Side-chain changes in a minibinder for NAD kinase 2

The target is NAD kinase 2 from Listeria innocua serovar 6a.

Target sequence: MAKTIFYFSYRKTEELHAKAKELKKITTDYGYELTDDYQKANVIISIGGDGAFLKSVRETGFRQDCLYAGIALTEQLGQYCDFHINQLDEIIKAAIEDRWLVRRYPTIYGTVNNTKAFYVLNEFNIRSSIIRTLTMDLYINDSHFETFRGDGMVISTPTGSTAYNKSVNGSIVDPLLPSMQVSELASINNNKFRTLGSSFILSPKRKLRIEIASEEGNNEFPMIGMDSEALSIQHVHEVNLEVGDRFINIIKLPKNSFWDKVKRNFL

Starting binder: MIKVTPDMTVIDVALLYVNSREFPGGELVFTLLLPSEVPPDVEYLNEADPDADDAYVLHVRTDNGDTVTDGYYILRRRR

All structures, and all effects of a change on binding, are computed rather than measured.

The first step changes binder valine 18 to asparagine, in the first helix. The valine rests against target Leu67 and Asn249. With asparagine, the binder is expected to bind less tightly, so the starting design remains the incumbent. Asn18 hydrogen-bonds to target Arg104, Asn249 and the Gln64 backbone, but loses Leu67, and binder Asn19 loses its contact with target Asp65. The new bonds probably do not repay the cost of taking an amide out of water and giving up a hydrophobic contact.

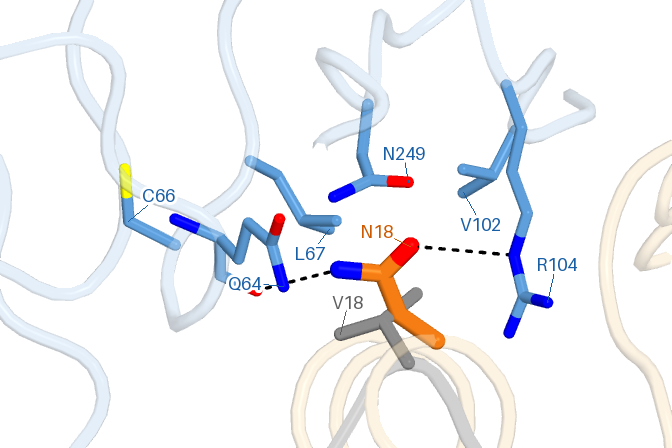
Valine 18 to asparagine, with the old side chain gray, the new one orange, and target residues including Gln64, Leu67, Arg104 and Asn249 blue. The close-ups each come from a single predicted structure, whose polar contacts are dashed; the description keeps to bonds found in a majority of the models.

Next is valine 29 to phenylalanine, in the binder's first strand, where valine touches target Leu101. The prediction flags this change as probably indistinguishable from the incumbent, and it is not kept. Phe29 touches the same leucine, so the larger ring seems to find nothing more to hold.

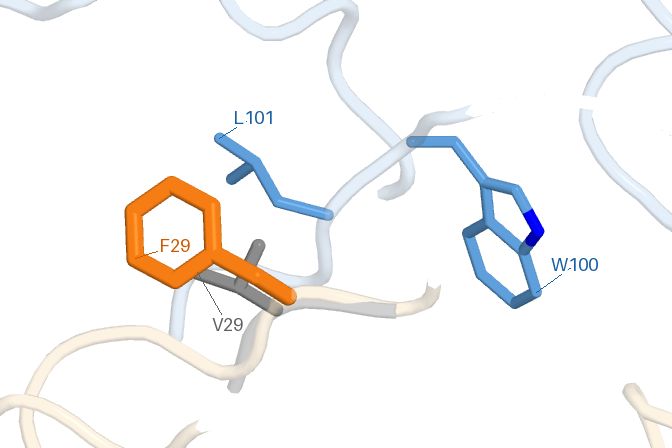
Valine 29 to phenylalanine, beside target Trp100 and Leu101.

The same strand is changed at leucine 28 to methionine. The leucine lies against target Val102, and their backbones share a hydrogen bond. The methionine variant is predicted to bind about as well as the incumbent, and leucine stays. Met28 keeps the backbone bond but loses the packing, while a backbone bond appears between binder Leu32 and target Asp98. Strand pairing may matter more here than the exact side chain.

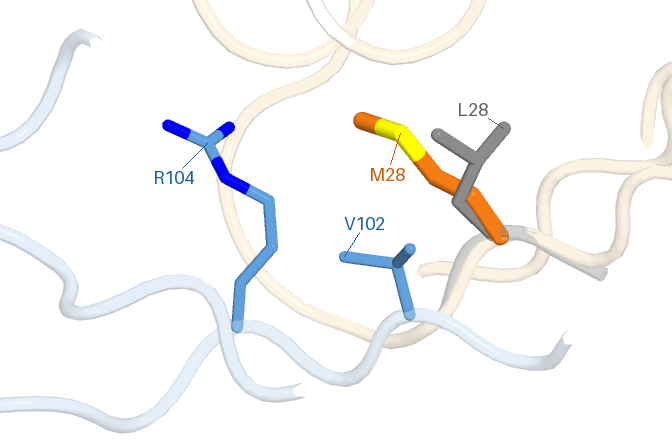
Leucine 28 to methionine, beside target Val102 and Arg104.

Back in the helix comes isoleucine 11 to leucine. The isoleucine contacts target Trp100. With leucine, the binder is expected to bind just as tightly, and the incumbent stands. Leu11 instead meets target Thr4, Phe6, Tyr32 and Val43, apparently trading one largely nonpolar contact for another of similar worth.

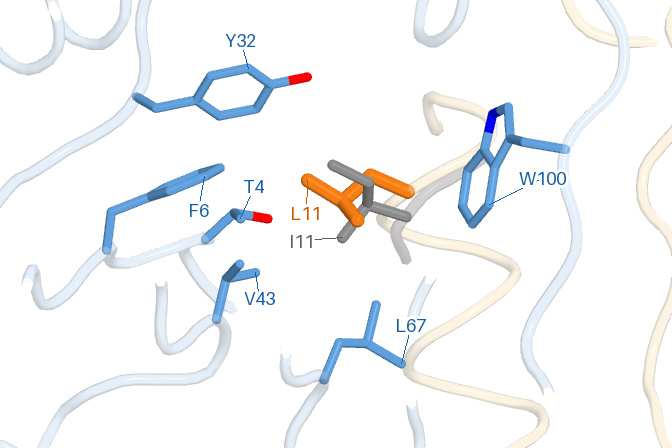
Isoleucine 11 to leucine, among target Thr4, Phe6, Tyr32, Val43 and Trp100.

The next step is proline 24 to threonine, in a binder loop where proline only grazes target Arg104. The prediction flags it as probably tighter than the incumbent, and it is carried forward. Thr24 also only grazes Arg104, but elsewhere binder Met8 gains contact with target Met1, binder Leu15 reaches target Thr4, and the backbone of binder Val18 hydrogen-bonds to Arg104. Removing the rigid proline may let the neighboring helix settle better.

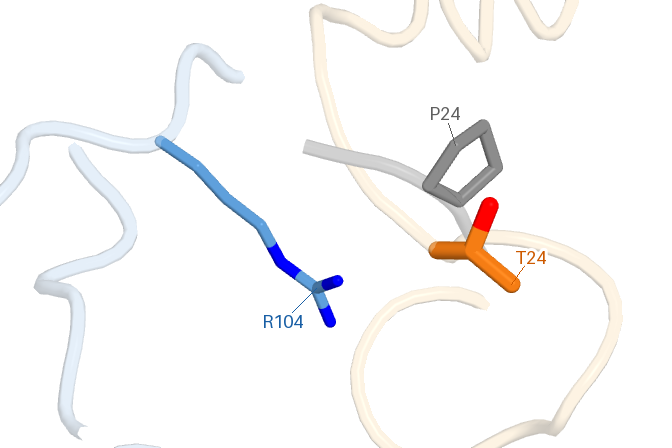
Proline 24 to threonine, near target Arg104.

Leucine 16 to alanine alters a binder helix position with no lasting target contact. The alanine variant is predicted to bind about as well as the incumbent and is not adopted. Ala16 has no stable partner either, which suggests that this side chain contributes little to the interface.

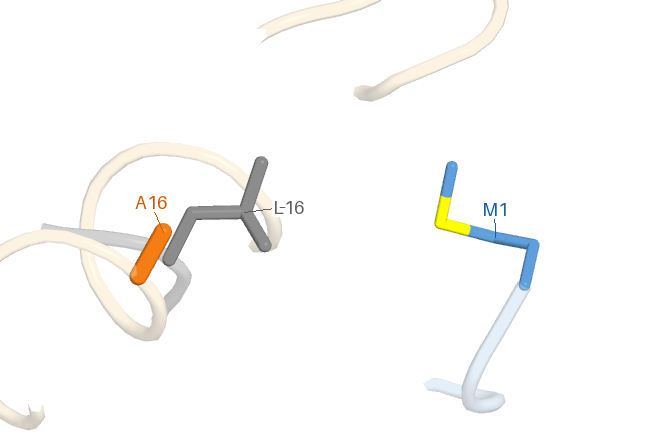
Leucine 16 to alanine, shown with target Met1.

Alanine 14 to tyrosine follows, at a helix position that sits against target Trp100. With tyrosine, the binder is expected to bind far less tightly, so alanine stays. The variant cannot be placed reliably on the target, leaving its contacts unknown. A likely explanation is that space suited to a methyl group cannot hold an aromatic ring.

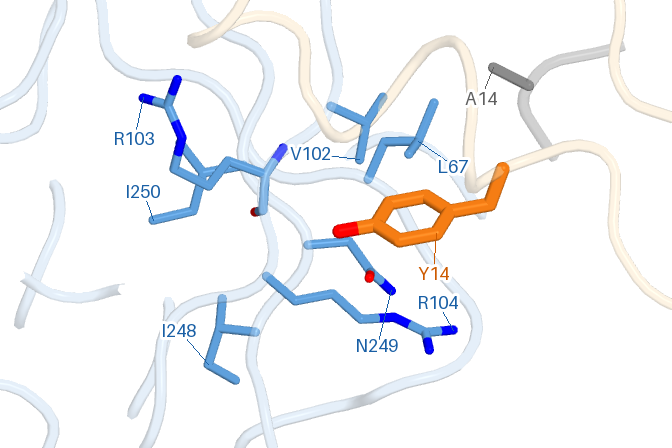
Alanine 14 to tyrosine, with the variant laid onto the earlier design's pose near target Leu67, Val102, Arg104 and Asn249.

The adjacent helix position is tested with leucine 15 to histidine. The leucine touches target Thr4, Asn42 and Leu67. The prediction flags this as probably indistinguishable from the incumbent, which stays. His15 keeps Asn42 and exchanges the other contacts for a hydrogen bond to the target Asp65 backbone. Binder Ile11 picks up Thr4, while binder Met8 and Thr9 lose target Met1 and Tyr32. This partly polar patch seems to accept either chemistry.

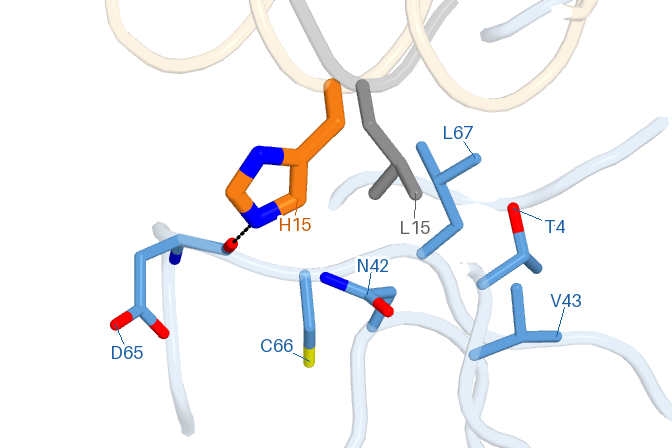
Leucine 15 to histidine, among target Thr4, Asn42, Asp65 and Leu67.

A helical turn along is asparagine 19 to threonine. The asparagine leans on target Asp65 and hydrogen-bonds to its backbone. The threonine variant is predicted to bind less avidly than the incumbent and is set aside. Thr19 still touches Asp65, but the hydrogen bond is gone, probably because the shorter side chain cannot reach.

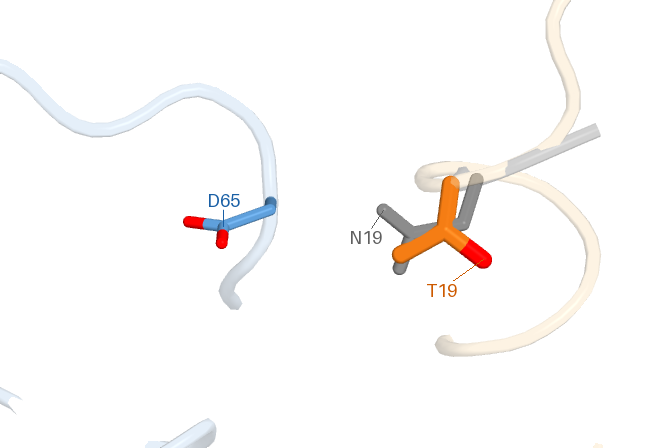
Asparagine 19 to threonine, beside target Asp65.

Next is aspartate 12 to histidine, also in the helix, where aspartate hydrogen-bonds to target Thr4. With histidine, the binder is expected to bind much less tightly, and the change is dropped. No dependable bound arrangement emerges, so there are no new contacts to interpret. The bulkier ring may be unable to replace a compact carboxylate as the threonine's partner.

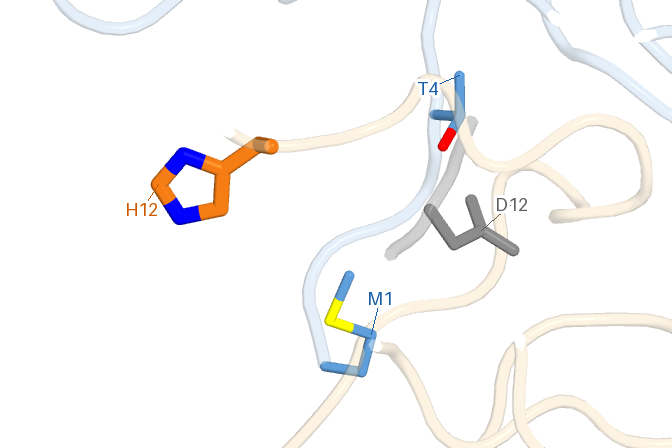
Aspartate 12 to histidine, with the variant laid onto the earlier design's pose near target Met1 and Thr4.

At the start of the helix, the step is valine 10 to proline. The valine lies against target Trp100. The prediction flags this as probably tighter, and the variant becomes the incumbent. Pro10 meets the same tryptophan, so the contacts do not explain the gain. Proline often suits the beginning of a helix and may steady it in the bound shape.

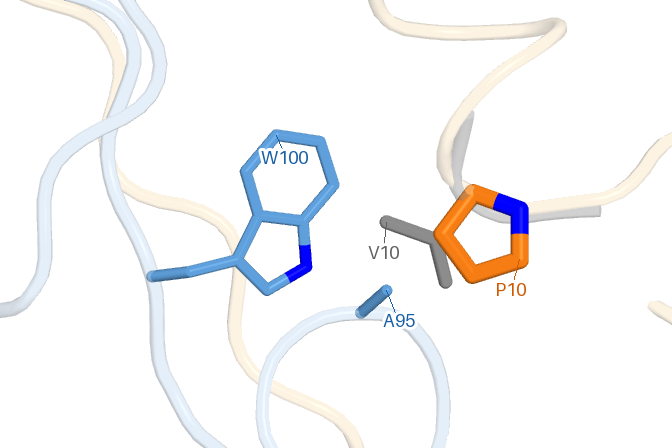
Valine 10 to proline, beside target Ala95 and Trp100.

In the preceding loop comes threonine 9 to serine. The threonine touches target Tyr32 and hydrogen-bonds to it. The serine variant is predicted to bind about as well as the incumbent, so threonine remains. Ser9 preserves both interactions, suggesting that the extra methyl group is dispensable.

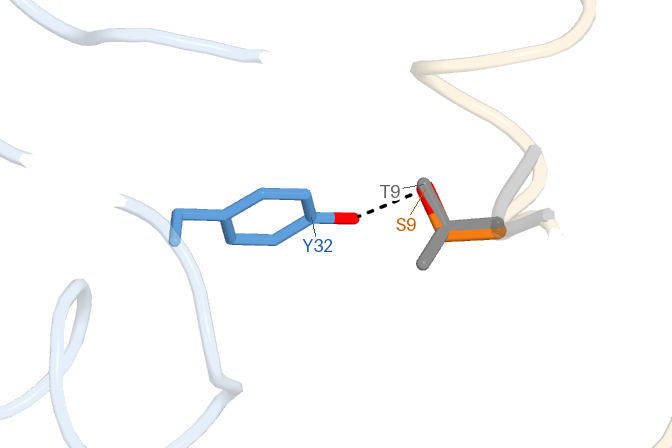
Threonine 9 to serine, beside target Tyr32.

Another helix step changes aspartate 12 to glutamine, replacing the hydrogen-bond partner of target Thr4. With glutamine, the binder is expected to bind less tightly, and aspartate stays. Gln12 loses that bond and only brushes target Asn42. The binder shifts: its Thr9 and Ile11 leave target Tyr32, and Thr9 moves to target Ala2 and Asn42. Together with the histidine result, this suggests that the short, charged aspartate helps fix the helix in place.

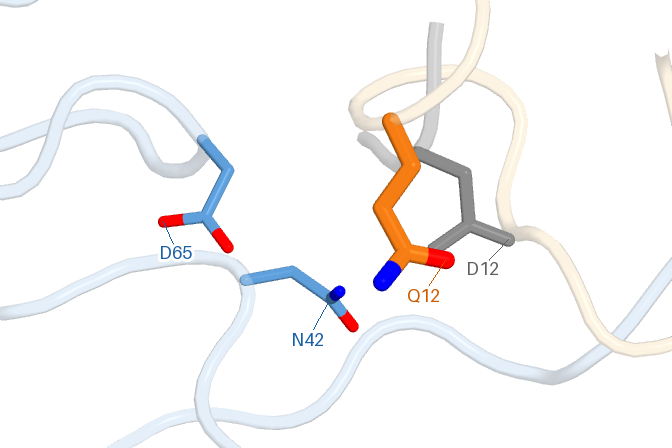
Aspartate 12 to glutamine, with the old binder laid onto the new pose near target Asn42 and Asp65.

On the binder's first strand, the change is leucine 32 to arginine. The leucine contacts target Ile96, Glu97 and Asp98. The arginine variant is predicted to bind more avidly than the incumbent and replaces it. Arg32 rests against Glu97 alone, with no salt bridge evident. A positive charge probably suits this acidic stretch, although the contacts by themselves do not account for the gain.

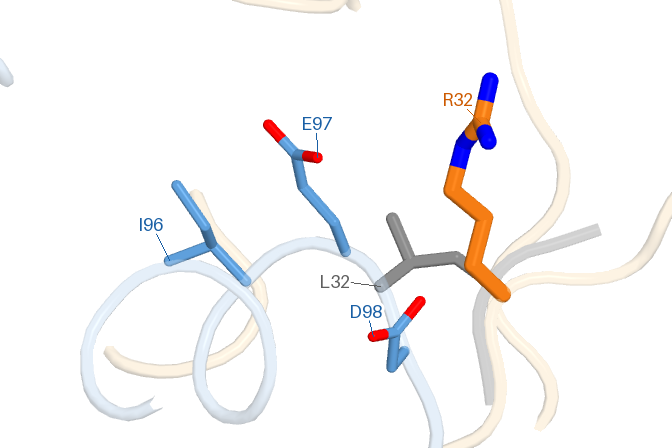
Leucine 32 to arginine, beside target Ile96, Glu97 and Asp98.

The best design overall combines proline 24 to threonine, valine 10 to proline and leucine 32 to arginine. It is predicted to bind far better than the starting design, and its interface is modelled with confidence.

Final binder: MIKVTPDMTPIDVALLYVNSREFTGGELVFTRLLPSEVPPDVEYLNEADPDADDAYVLHVRTDNGDTVTDGYYILRRRR

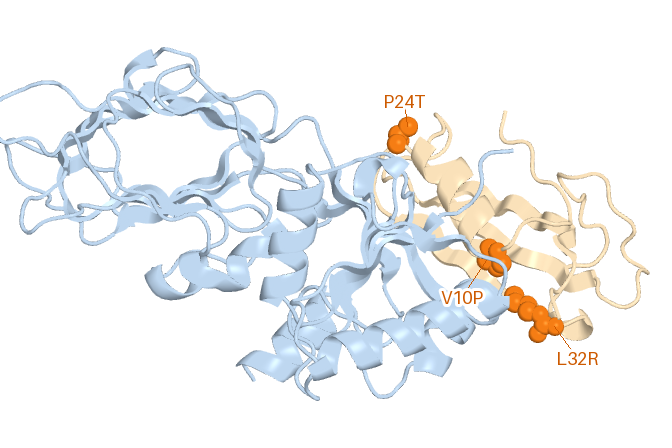
The final complex, with the target pale blue, the binder pale orange, and side chains that differ from the start as orange spheres.

Against this target, the predictions favor a helix and a strand working together. Binder Leu28 and Phe30 pair through their backbones with target Val102 and Trp100, and binder Gly26 extends the pairing to target Arg104. Complementary charges flank this stretch: binder Glu27 forms a salt bridge with target Arg103, and arginine is preferred to leucine at binder position 32, beside target Glu97.

Nonpolar side chains at binder positions 10, 11, 14 and 30 surround target Trp100, with proline favored at 10 and a small residue at 14. Binder Leu15 and Val18 cover target Leu67. The favored polar partners are a hydroxyl at binder position 9 for target Tyr32, aspartate at 12 for target Thr4, and asparagine at 19 for the target Asp65 backbone. In the binder loop, threonine is preferred to proline at 24.

Binder positions 9, 11, 15, 16, 28 and 29 tolerate the single alternative tried at each. The predictions argue against a bulky ring at 14, histidine or glutamine at 12, a polar amide at 18, and a side chain at 19 that gives up its hydrogen bond.